# Tuning a nanobody against an HTH HARE-type domain

The target is an HTH HARE-type domain-containing protein from the Terrabacteria group.

Target sequence: MTVDDWVLEAVQLAGANGATVRDVQRRIDERHYEELAIDTIEASLATLLISERVTEQDGRWTFVRKTTKEDALKRLFGDA

Starting nanobody, our first reference, numbered sequentially along the chain: EVQLVESGGGVVQPGGSLRLSCAASGFTVSRKSMYWYRQAAGIERELIASITPSGLIGYVDSVKGRFTISRDNSENTMYLQMNSLRAEDTGLYYCAADNPSSRRLGGYLVLYWGQGTLVTVSS

Backbone model:
């Protein structure tokens, strides 16, 4: 598994409440016995963000489920 | 009511520069993750740049080093500075912002969208 896989796993396990970068670091250390540098985790989060796998609000990162954007828009708003 | 209005598109020669603006209303730009997408004719809309409330920024490889996302909280506006433009950058550019309804859909990413601004890179 890659660093991105570990970071995504940590964010996903935090659920709807989300995870701070420190929470992600702690979870990876507990599960994989590796204390990653904060800069390493932030670089991974940037990669996951542009891949639409995570998002951030108020310092907390939450998991984004993959779906078609059209399906999500149709459920809430219909076609734009 | 959330609104996003793009501007700054136009016709430019290869190697040229443009700065796109996304004026937001109904929310503060520093409080939501925001995005630039583009769509060329016959191609699905693609995410090219993102910025989070904490200021973490992502770019796809095809624009990295040439495009710069930023925001100005006093103007409530997000920007995309596009340098070294190429013919392949031609397309309709959209800004987007996180929609709170994403949490109600169990984590699916749902966005507010602008109407788009056209960028044409041609000789």
């Amino acid at each position: 598994m890659t660093v991105d896989d570990w970071v995504l796993e940590a964010v996903q396990l935090a659920g709807a409440n989300g995870a701070t970068v420190r929470d992600v670091q702690r979870r990876i250390d507990e599960r994989h016995y590796e204390e990653l540098a904060i800069d390493t985790i932030e670089a991974s989060l940037a990669t996951l963000l542009i891949s639409e796998r995570v998002t951030e609000q108020d310092g907390r990162w939450t998991f984004v489920r993959k779906t078609t954007k059209e399906d999500a828009l149709k459920r809430l708003f219909g076609d734009a | 009511e959330v609104q996003l209005v793009e501007s700054g598109g136009g016709v430019v020669q290869p190697g040229g520069s443009l700065r796109l603006s996304c004026a937001a209303s109904g929310f503060t730009v520093s409080r939501k993750s925001m995005y630039w997408y583009r769509q060329a004719a016959g191609i699905e809309r693609e995410l090219i740049a993102s910025i989070t409330p904490s200021g973490l920024i992502g770019y796809v490889d095809s624009v990295k080093g040439r495009f710069t996302i930023s925001r100005d909280n006093s103007e409530n506006t997000m920007y995309l500075q596009m340098n070294s433009l190429r013919a392949e950058d031609t397309g309709l550019y959209y800004c987007a912002a996180d929609n709170p309804s994403s949490r109600r859909l169990g984590g699916y990413l749902v966005l507010y969208w602008g109407q788009g601004t056209l960028v044409t890179v041609s000789s």

Every structure and outcome here is a computer prediction, and none has been tested at the bench.

## Round 1: T52N

Q: After the T52N mutation in the binder's CDR2, does predicted binding go down?

A: Yes, it goes down sharply. T52 rests against the target's L49, E56 and W61 and hydrogen bonds to E56, whereas the asparagine variant cannot be placed reliably on the target. Asparagine is also polar, but it lacks threonine's methyl group and early branch, which probably help fill this spot.

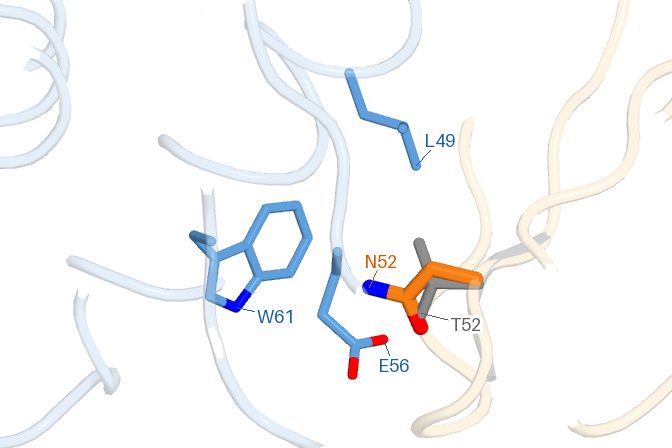
T52N overlaid on the reference pose, with the old side chain in gray, the new one in orange, and target residues L49, E56 and W61 in blue. In every panel, a dashed line is a polar contact in that particular model; some don't hold up in repeat predictions, and the text doesn't count them.

## Round 2: L56I

Q: Does L56I, in CDR2, leave the binder's predicted affinity where it was?

A: No, predicted affinity increases greatly, and this variant becomes the reference. Leucine touches the target's E42, L45, A46 and W61, and isoleucine keeps all of these but L45. The contacts alone do not explain the gain. Both side chains are hydrophobic and equal in size, so branching nearer the backbone may simply fit this surface better.

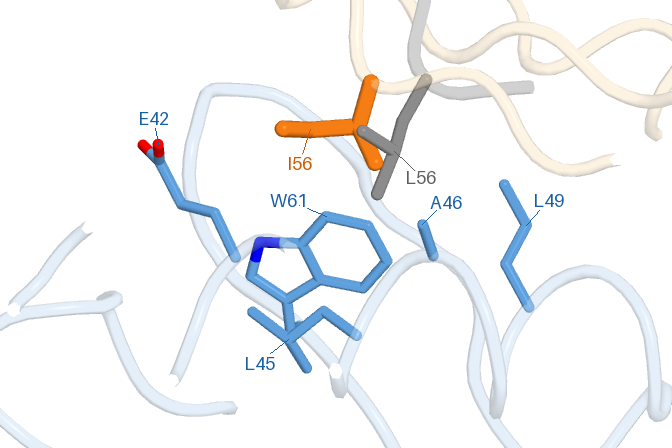
L56I beside target residues E42, L45, A46, L49 and W61.

## Round 3: S50I

Q: Is modelled binding increased, decreased or unchanged by S50I in CDR2?

A: Decreased, by a wide margin. Isoleucine meets the target's L49 just as serine does, but the binder shifts. Its Y35 loses a hydrogen bond to target T55, and its T52 loses contact with target W61. The extra bulk seems to push the neighbours out of position, even though L49 is a hydrophobic partner.

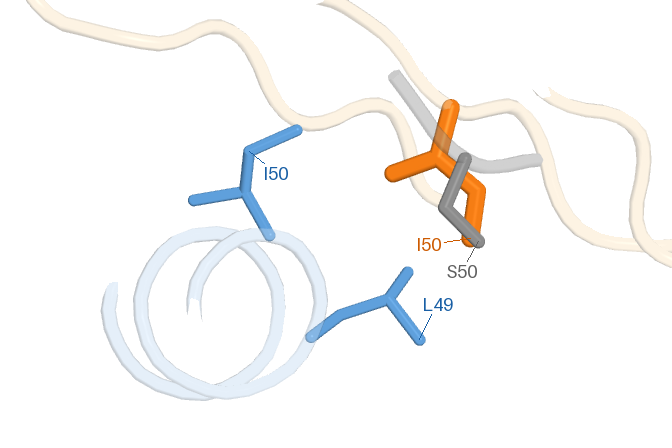
The binder's S50I mutation beside target residues L49 and I50.

## Round 4: L109G

Q: Once CDR3 carries L109G, does computed binding fall?

A: Yes, it falls a long way. L109 only grazes the target's E52, V64 and R65, but glycine keeps no lasting contact, and the backbone hydrogen bond between binder G107 and target R65 disappears too. Flexible glycine may loosen this stretch of loop, so a residue with light contacts can still matter.

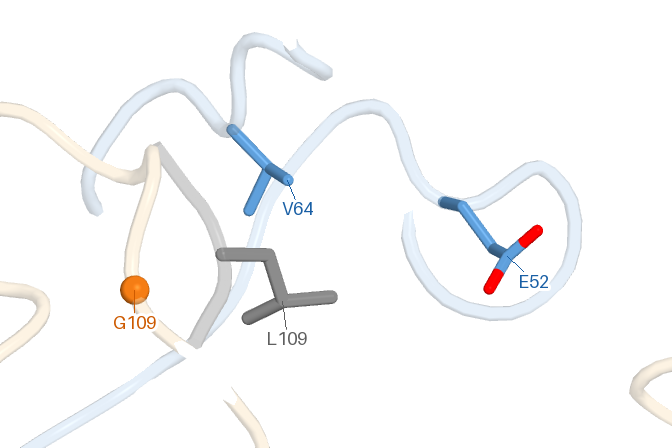
L109G near target residues E52 and V64.

## Round 5: Y108N

Q: Does Y108N, in CDR3, leave predicted affinity intact?

A: No, predicted affinity drops. Tyrosine lies against the target's R65, K66, T67 and R75, while the shorter asparagine just brushes R65, T67 and R75. A salt bridge appears between binder R31 and target D58 but does not make up the difference. A broad ring probably suits the target's long arginine and lysine side chains better.

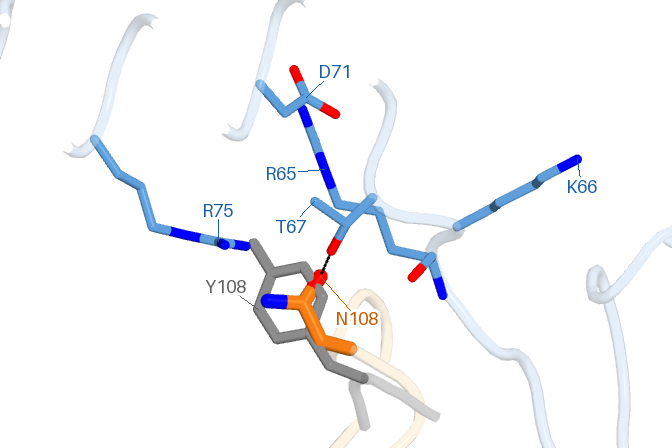
Y108N among target residues R65, K66, T67, D71 and R75.

## Round 6: L109F

Q: How would you classify the predicted effect of L109F on binding: increased, decreased or unchanged?

A: Decreased. Where leucine makes only glancing contact, phenylalanine presses against the target's E52 and V64 and forms a backbone hydrogen bond with R65. These contacts look better and do not explain the loss. Since glycine also fares worse, leucine may be the right size to support this CDR3 loop.

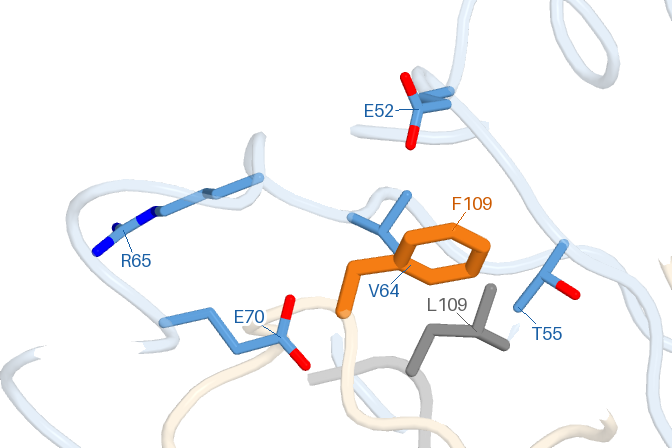
L109F with target residues E52, T55, V64, R65 and E70.

## Round 7: Y108Q

Q: After the Y108Q mutation, is binding expected to weaken?

A: Yes, it is expected to weaken. Glutamine keeps tyrosine's contacts with the target's R65 and R75 and adds hydrogen bonds to D71 and R75, but gives up K66 and T67. Both amides trail tyrosine, suggesting that its aromatic surface is worth more here than polar bonds, which must compete with water.

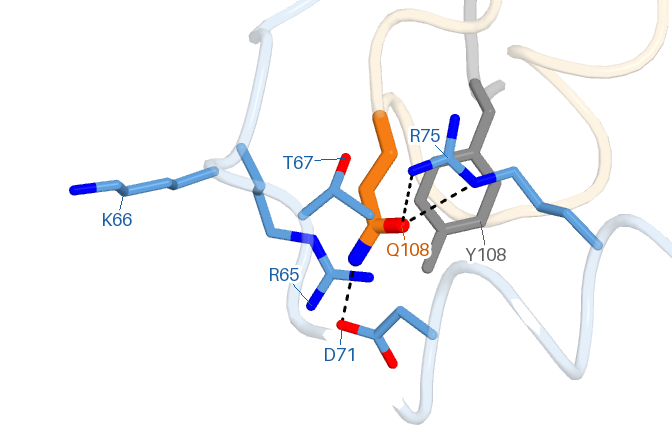
Y108Q among target residues R65, K66, T67, D71 and R75.

## Round 8: Y35V

Q: Does the binder keep its modelled affinity with Y35V in CDR1?

A: No, modelled affinity drops steeply. Y35 hydrogen bonds to T55 on a target strand, while valine has no persistent contact with the target. A new hydrogen bond from the backbone of binder R31 to target Q57 does not compensate. Tyrosine's reach and hydroxyl probably both help, though this mutation removes them together.

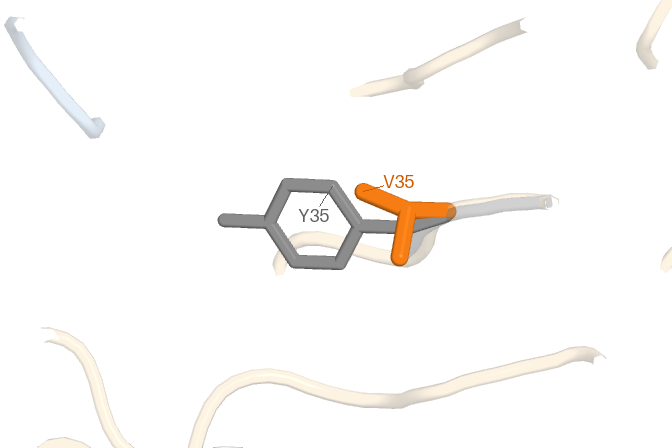
Y35V with the old binder overlaid on the new pose and no target residue close enough to draw.

## Round 9: S54K

Q: Is predicted binding increased, decreased or unchanged by S54K in CDR2?

A: Greatly decreased. S54 hydrogen bonds to the target's E56 through both its backbone and its side chain, and with lysine no dependable binding arrangement emerges. A positive charge beside a glutamate sounds attractive, but E56 seems to need short hydrogen bond donors held close to the loop.

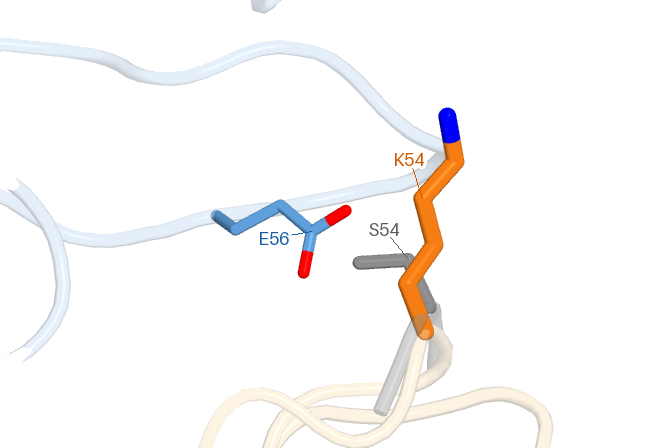
S54K beside target residue E56.

## Round 10: S33H and T52H

Q: With S33H in CDR1 and T52H in CDR2 together, does computed binding go down?

A: Yes, it goes far down. In the reference, S33 hydrogen bonds to the backbone of target E56, while T52 bonds to the same residue and nestles against target L49 and W61. With both histidines, the binder's placement becomes uncertain. Crowding around E56 is a plausible cause, but neither mutation can be blamed alone.

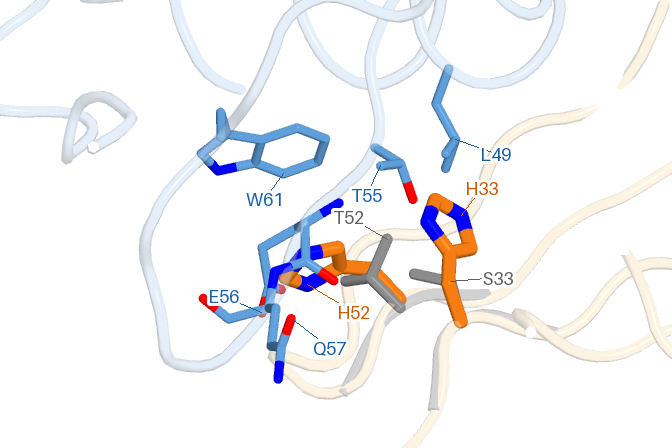
S33H and T52H overlaid on the reference pose, with target residues L49, T55, E56, Q57 and W61.

## Round 11: T52K

Q: Does T52K leave the binder's predicted affinity intact?

A: No, predicted affinity drops heavily. Lysine could in principle pair with target E56, yet no convincing complex forms to replace threonine's fit against target L49, E56 and W61. Together with the asparagine and histidine variants, this suggests a snug site with little tolerance for longer side chains.

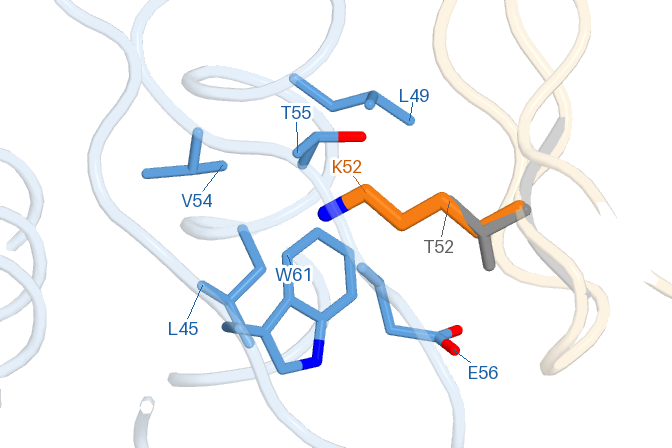
T52K overlaid on the reference pose, with target residues L45, L49, V54, T55, E56 and W61.

## Round 12: S33T and G58A

Q: Do S33T in CDR1 and G58A in CDR2 leave modelled binding increased, decreased or unchanged?

A: Increased, and both join L56I in the reference. T33 keeps serine's hydrogen bond to the backbone of target E56. G58 only skims the target's A46, L49 and I50, whereas alanine settles against A46 and I50. Binder Y108 also gains a hydrogen bond to target R65. A methyl group on that hydrophobic helix surface is an appealing explanation, but the two mutations are not tested separately.

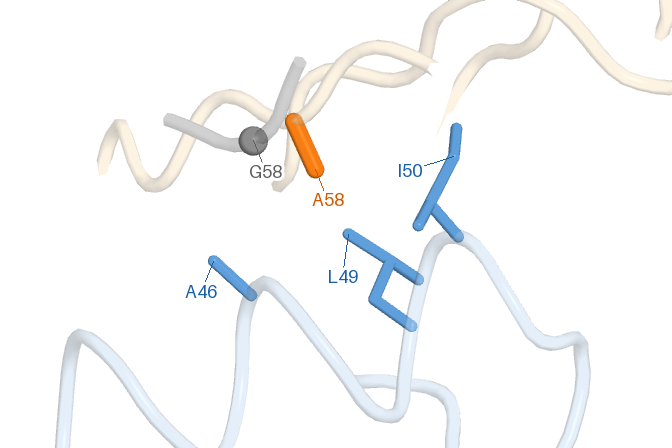
G58A beside target residues A46, L49 and I50.

## Round 13: P53N

Q: After the P53N mutation in CDR2, does predicted binding decline?

A: Yes, it declines. Proline leans on the target's E56. Asparagine instead hydrogen bonds to E56 through its backbone and also bonds to the backbone of target D58, but binder T52 loses its own bond to E56. Proline's rigid ring may hold the loop in the shape that T52 needs.

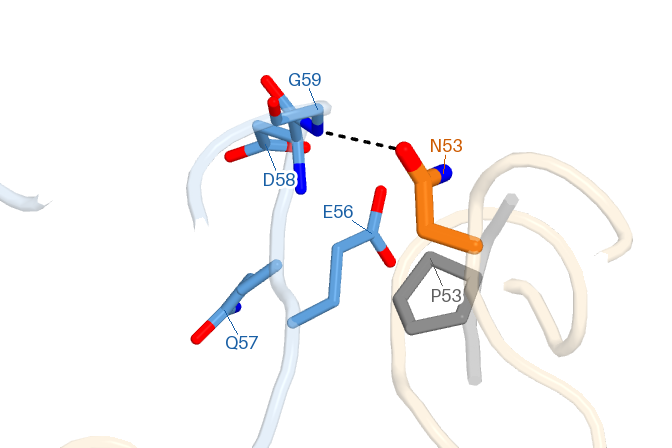
P53N with target residues E56, Q57, D58 and G59.

## Round 14: R31Y

Q: Is computed affinity preserved with R31Y in CDR1?

A: Yes, computed affinity is about the same, and the reference keeps its arginine. Neither side chain holds a consistent contact with the target here, which probably explains why trading a charge for an aromatic ring matters so little.

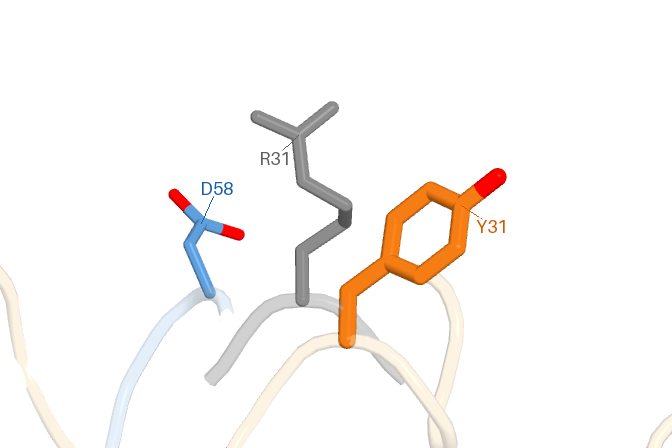
R31Y near target residue D58.

## Round 15: S50W

Q: Is binding predicted to be increased, decreased or unchanged by S50W?

A: Decreased, and severely. Serine tucks against the target's L49, while the tryptophan variant has no well-defined position on the target. Isoleucine and tryptophan both do badly here, so binder position 50 appears to have room for only a small side chain.

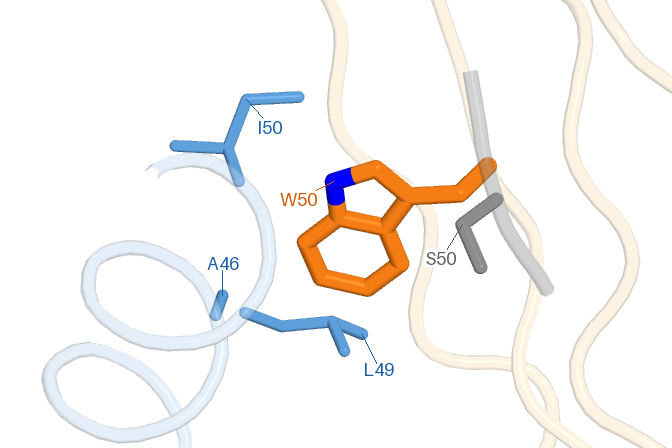
The binder's S50W mutation beside target residues A46, L49 and I50.

## Round 16: I57V

Q: With I57V in CDR2, does modelled binding go down?

A: No, it stays roughly level, and the mutation is not carried forward. Both residues make only slight contact with the target's A46, so trimming a carbon probably costs little. The hydrogen bond from binder Y108 to target R65 disappears without a clear penalty, suggesting that it is dispensable.

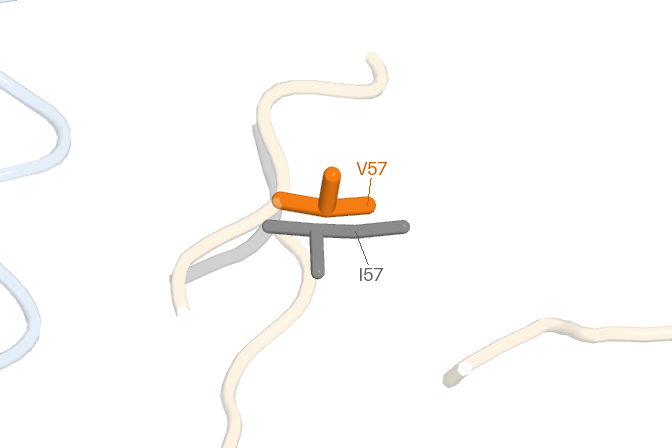
I57V, with no target residue close enough to draw.

## Round 17: D98L

Q: Does D98L, in CDR3, leave predicted affinity where it was?

A: No, predicted affinity increases, and the variant becomes the reference. Aspartate hydrogen bonds to the target's T55. Leucine gives up that bond and lies against target T55 and Q57, while binder L109 gains closer contact with target E52. Burying a charge is costly because it must shed water, so a nonpolar side chain may cover this strand more cheaply, even though its partners are polar.

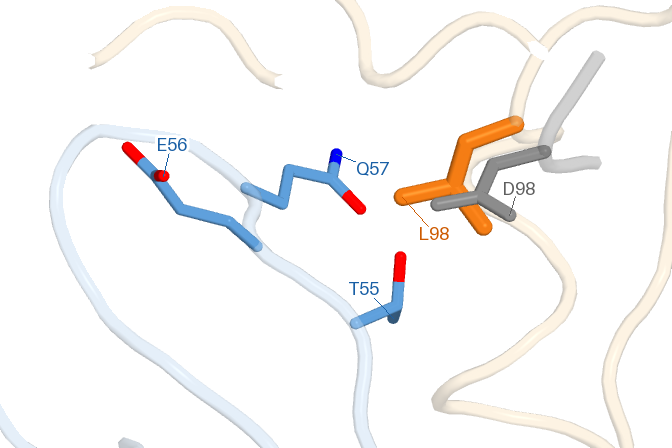
D98L beside target residues T55, E56 and Q57.

## Round 18: I56S

Q: How does I56S affect computed binding: is it increased, decreased or unchanged?

A: Strongly decreased. Isoleucine covers the target's E42, A46 and W61, and with serine the binder no longer docks convincingly. A small polar residue probably leaves this patch unfilled. The results at binder position 56 point to a need for hydrophobic bulk, preferably in isoleucine's shape.

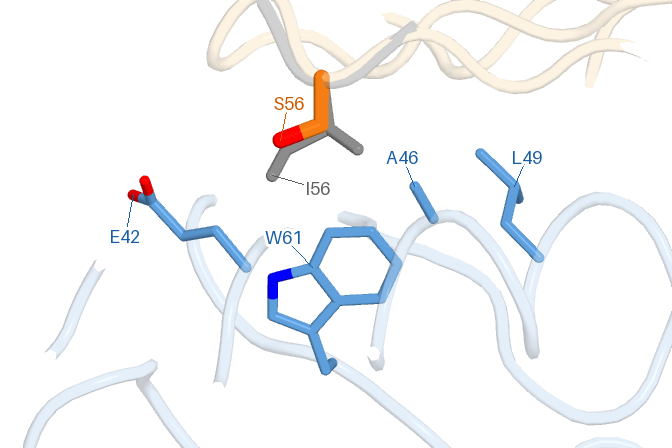
I56S overlaid on the reference pose, with target residues E42, A46, L49 and W61.

## Round 19: G107Y

Q: After the G107Y mutation in CDR3, does predicted binding fall?

A: No, it holds about level, and glycine stays in the reference. Tyrosine preserves glycine's backbone hydrogen bond with target R65. It also reaches the target's G15, A16 and F63 and hydrogen bonds to the backbone of A16. The contacts do not explain why this added surface brings no clear benefit.

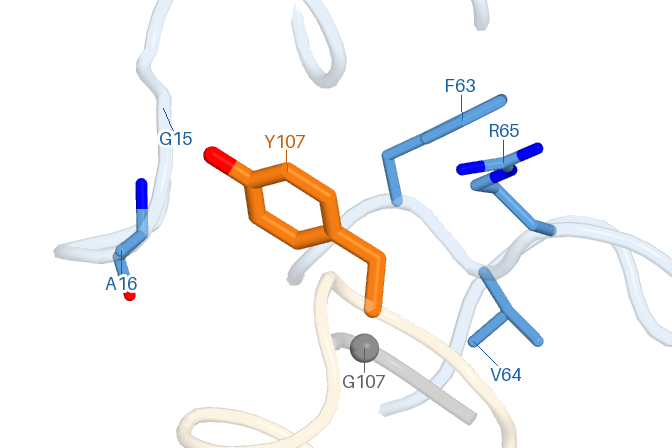
G107Y with target residues G15, A16, F63, V64 and R65.

## The overall best design

The best design is the reference from round 17, which carries S33T, L56I, G58A and D98L. It is predicted to bind far better than the starting nanobody, and its interface is modelled with confidence.

Final sequence: EVQLVESGGGVVQPGGSLRLSCAASGFTVSRKTMYWYRQAAGIERELIASITPSGIIAYVDSVKGRFTISRDNSENTMYLQMNSLRAEDTGLYYCAALNPSSRRLGGYLVLYWGQGTLVTVSS

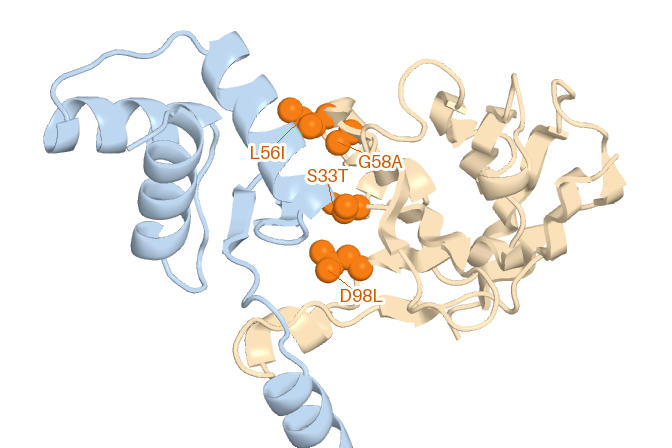
The final complex, with the target in pale blue, the binder in pale orange, and the side chains that differ from the start as orange spheres.

## What this target wants from a binder

The predictions favor compact residues around the target's E56. Binder T33 hydrogen bonds to its backbone, T52 and S54 bond to it as well, and P53 rests against it. Close by, target T55 is best served by the long, hydrogen-bonding Y35 and by leucine rather than aspartate at binder position 98.

Against the target's helical A46, L49 and I50 and the neighbouring W61, the predictions favor careful sizing: a small serine at binder position 50 and a branched, hydrophobic isoleucine at 56. Alanine at 58 also looks suitable, though it is tested only alongside T33. The binder's framework adds Y37, L47 and V60 against target E52 or I50, but no round probes them.

Along the target loop around R65, the favored binder has a backbone hydrogen bond from position 107, an aromatic tyrosine at 108 and a medium-sized leucine at 109. Binder positions 31, 57 and 107 each tolerate the one replacement tried.

The predictions argue against adding bulk at binder positions 50, 52 or 54, replacing the proline at 53, or shrinking 35, 56, 108 or 109. They also discourage adding lysine merely because a glutamate is near, or assuming that extra contacts are a gain. On this surface, a side chain that fits the available space appears to matter more.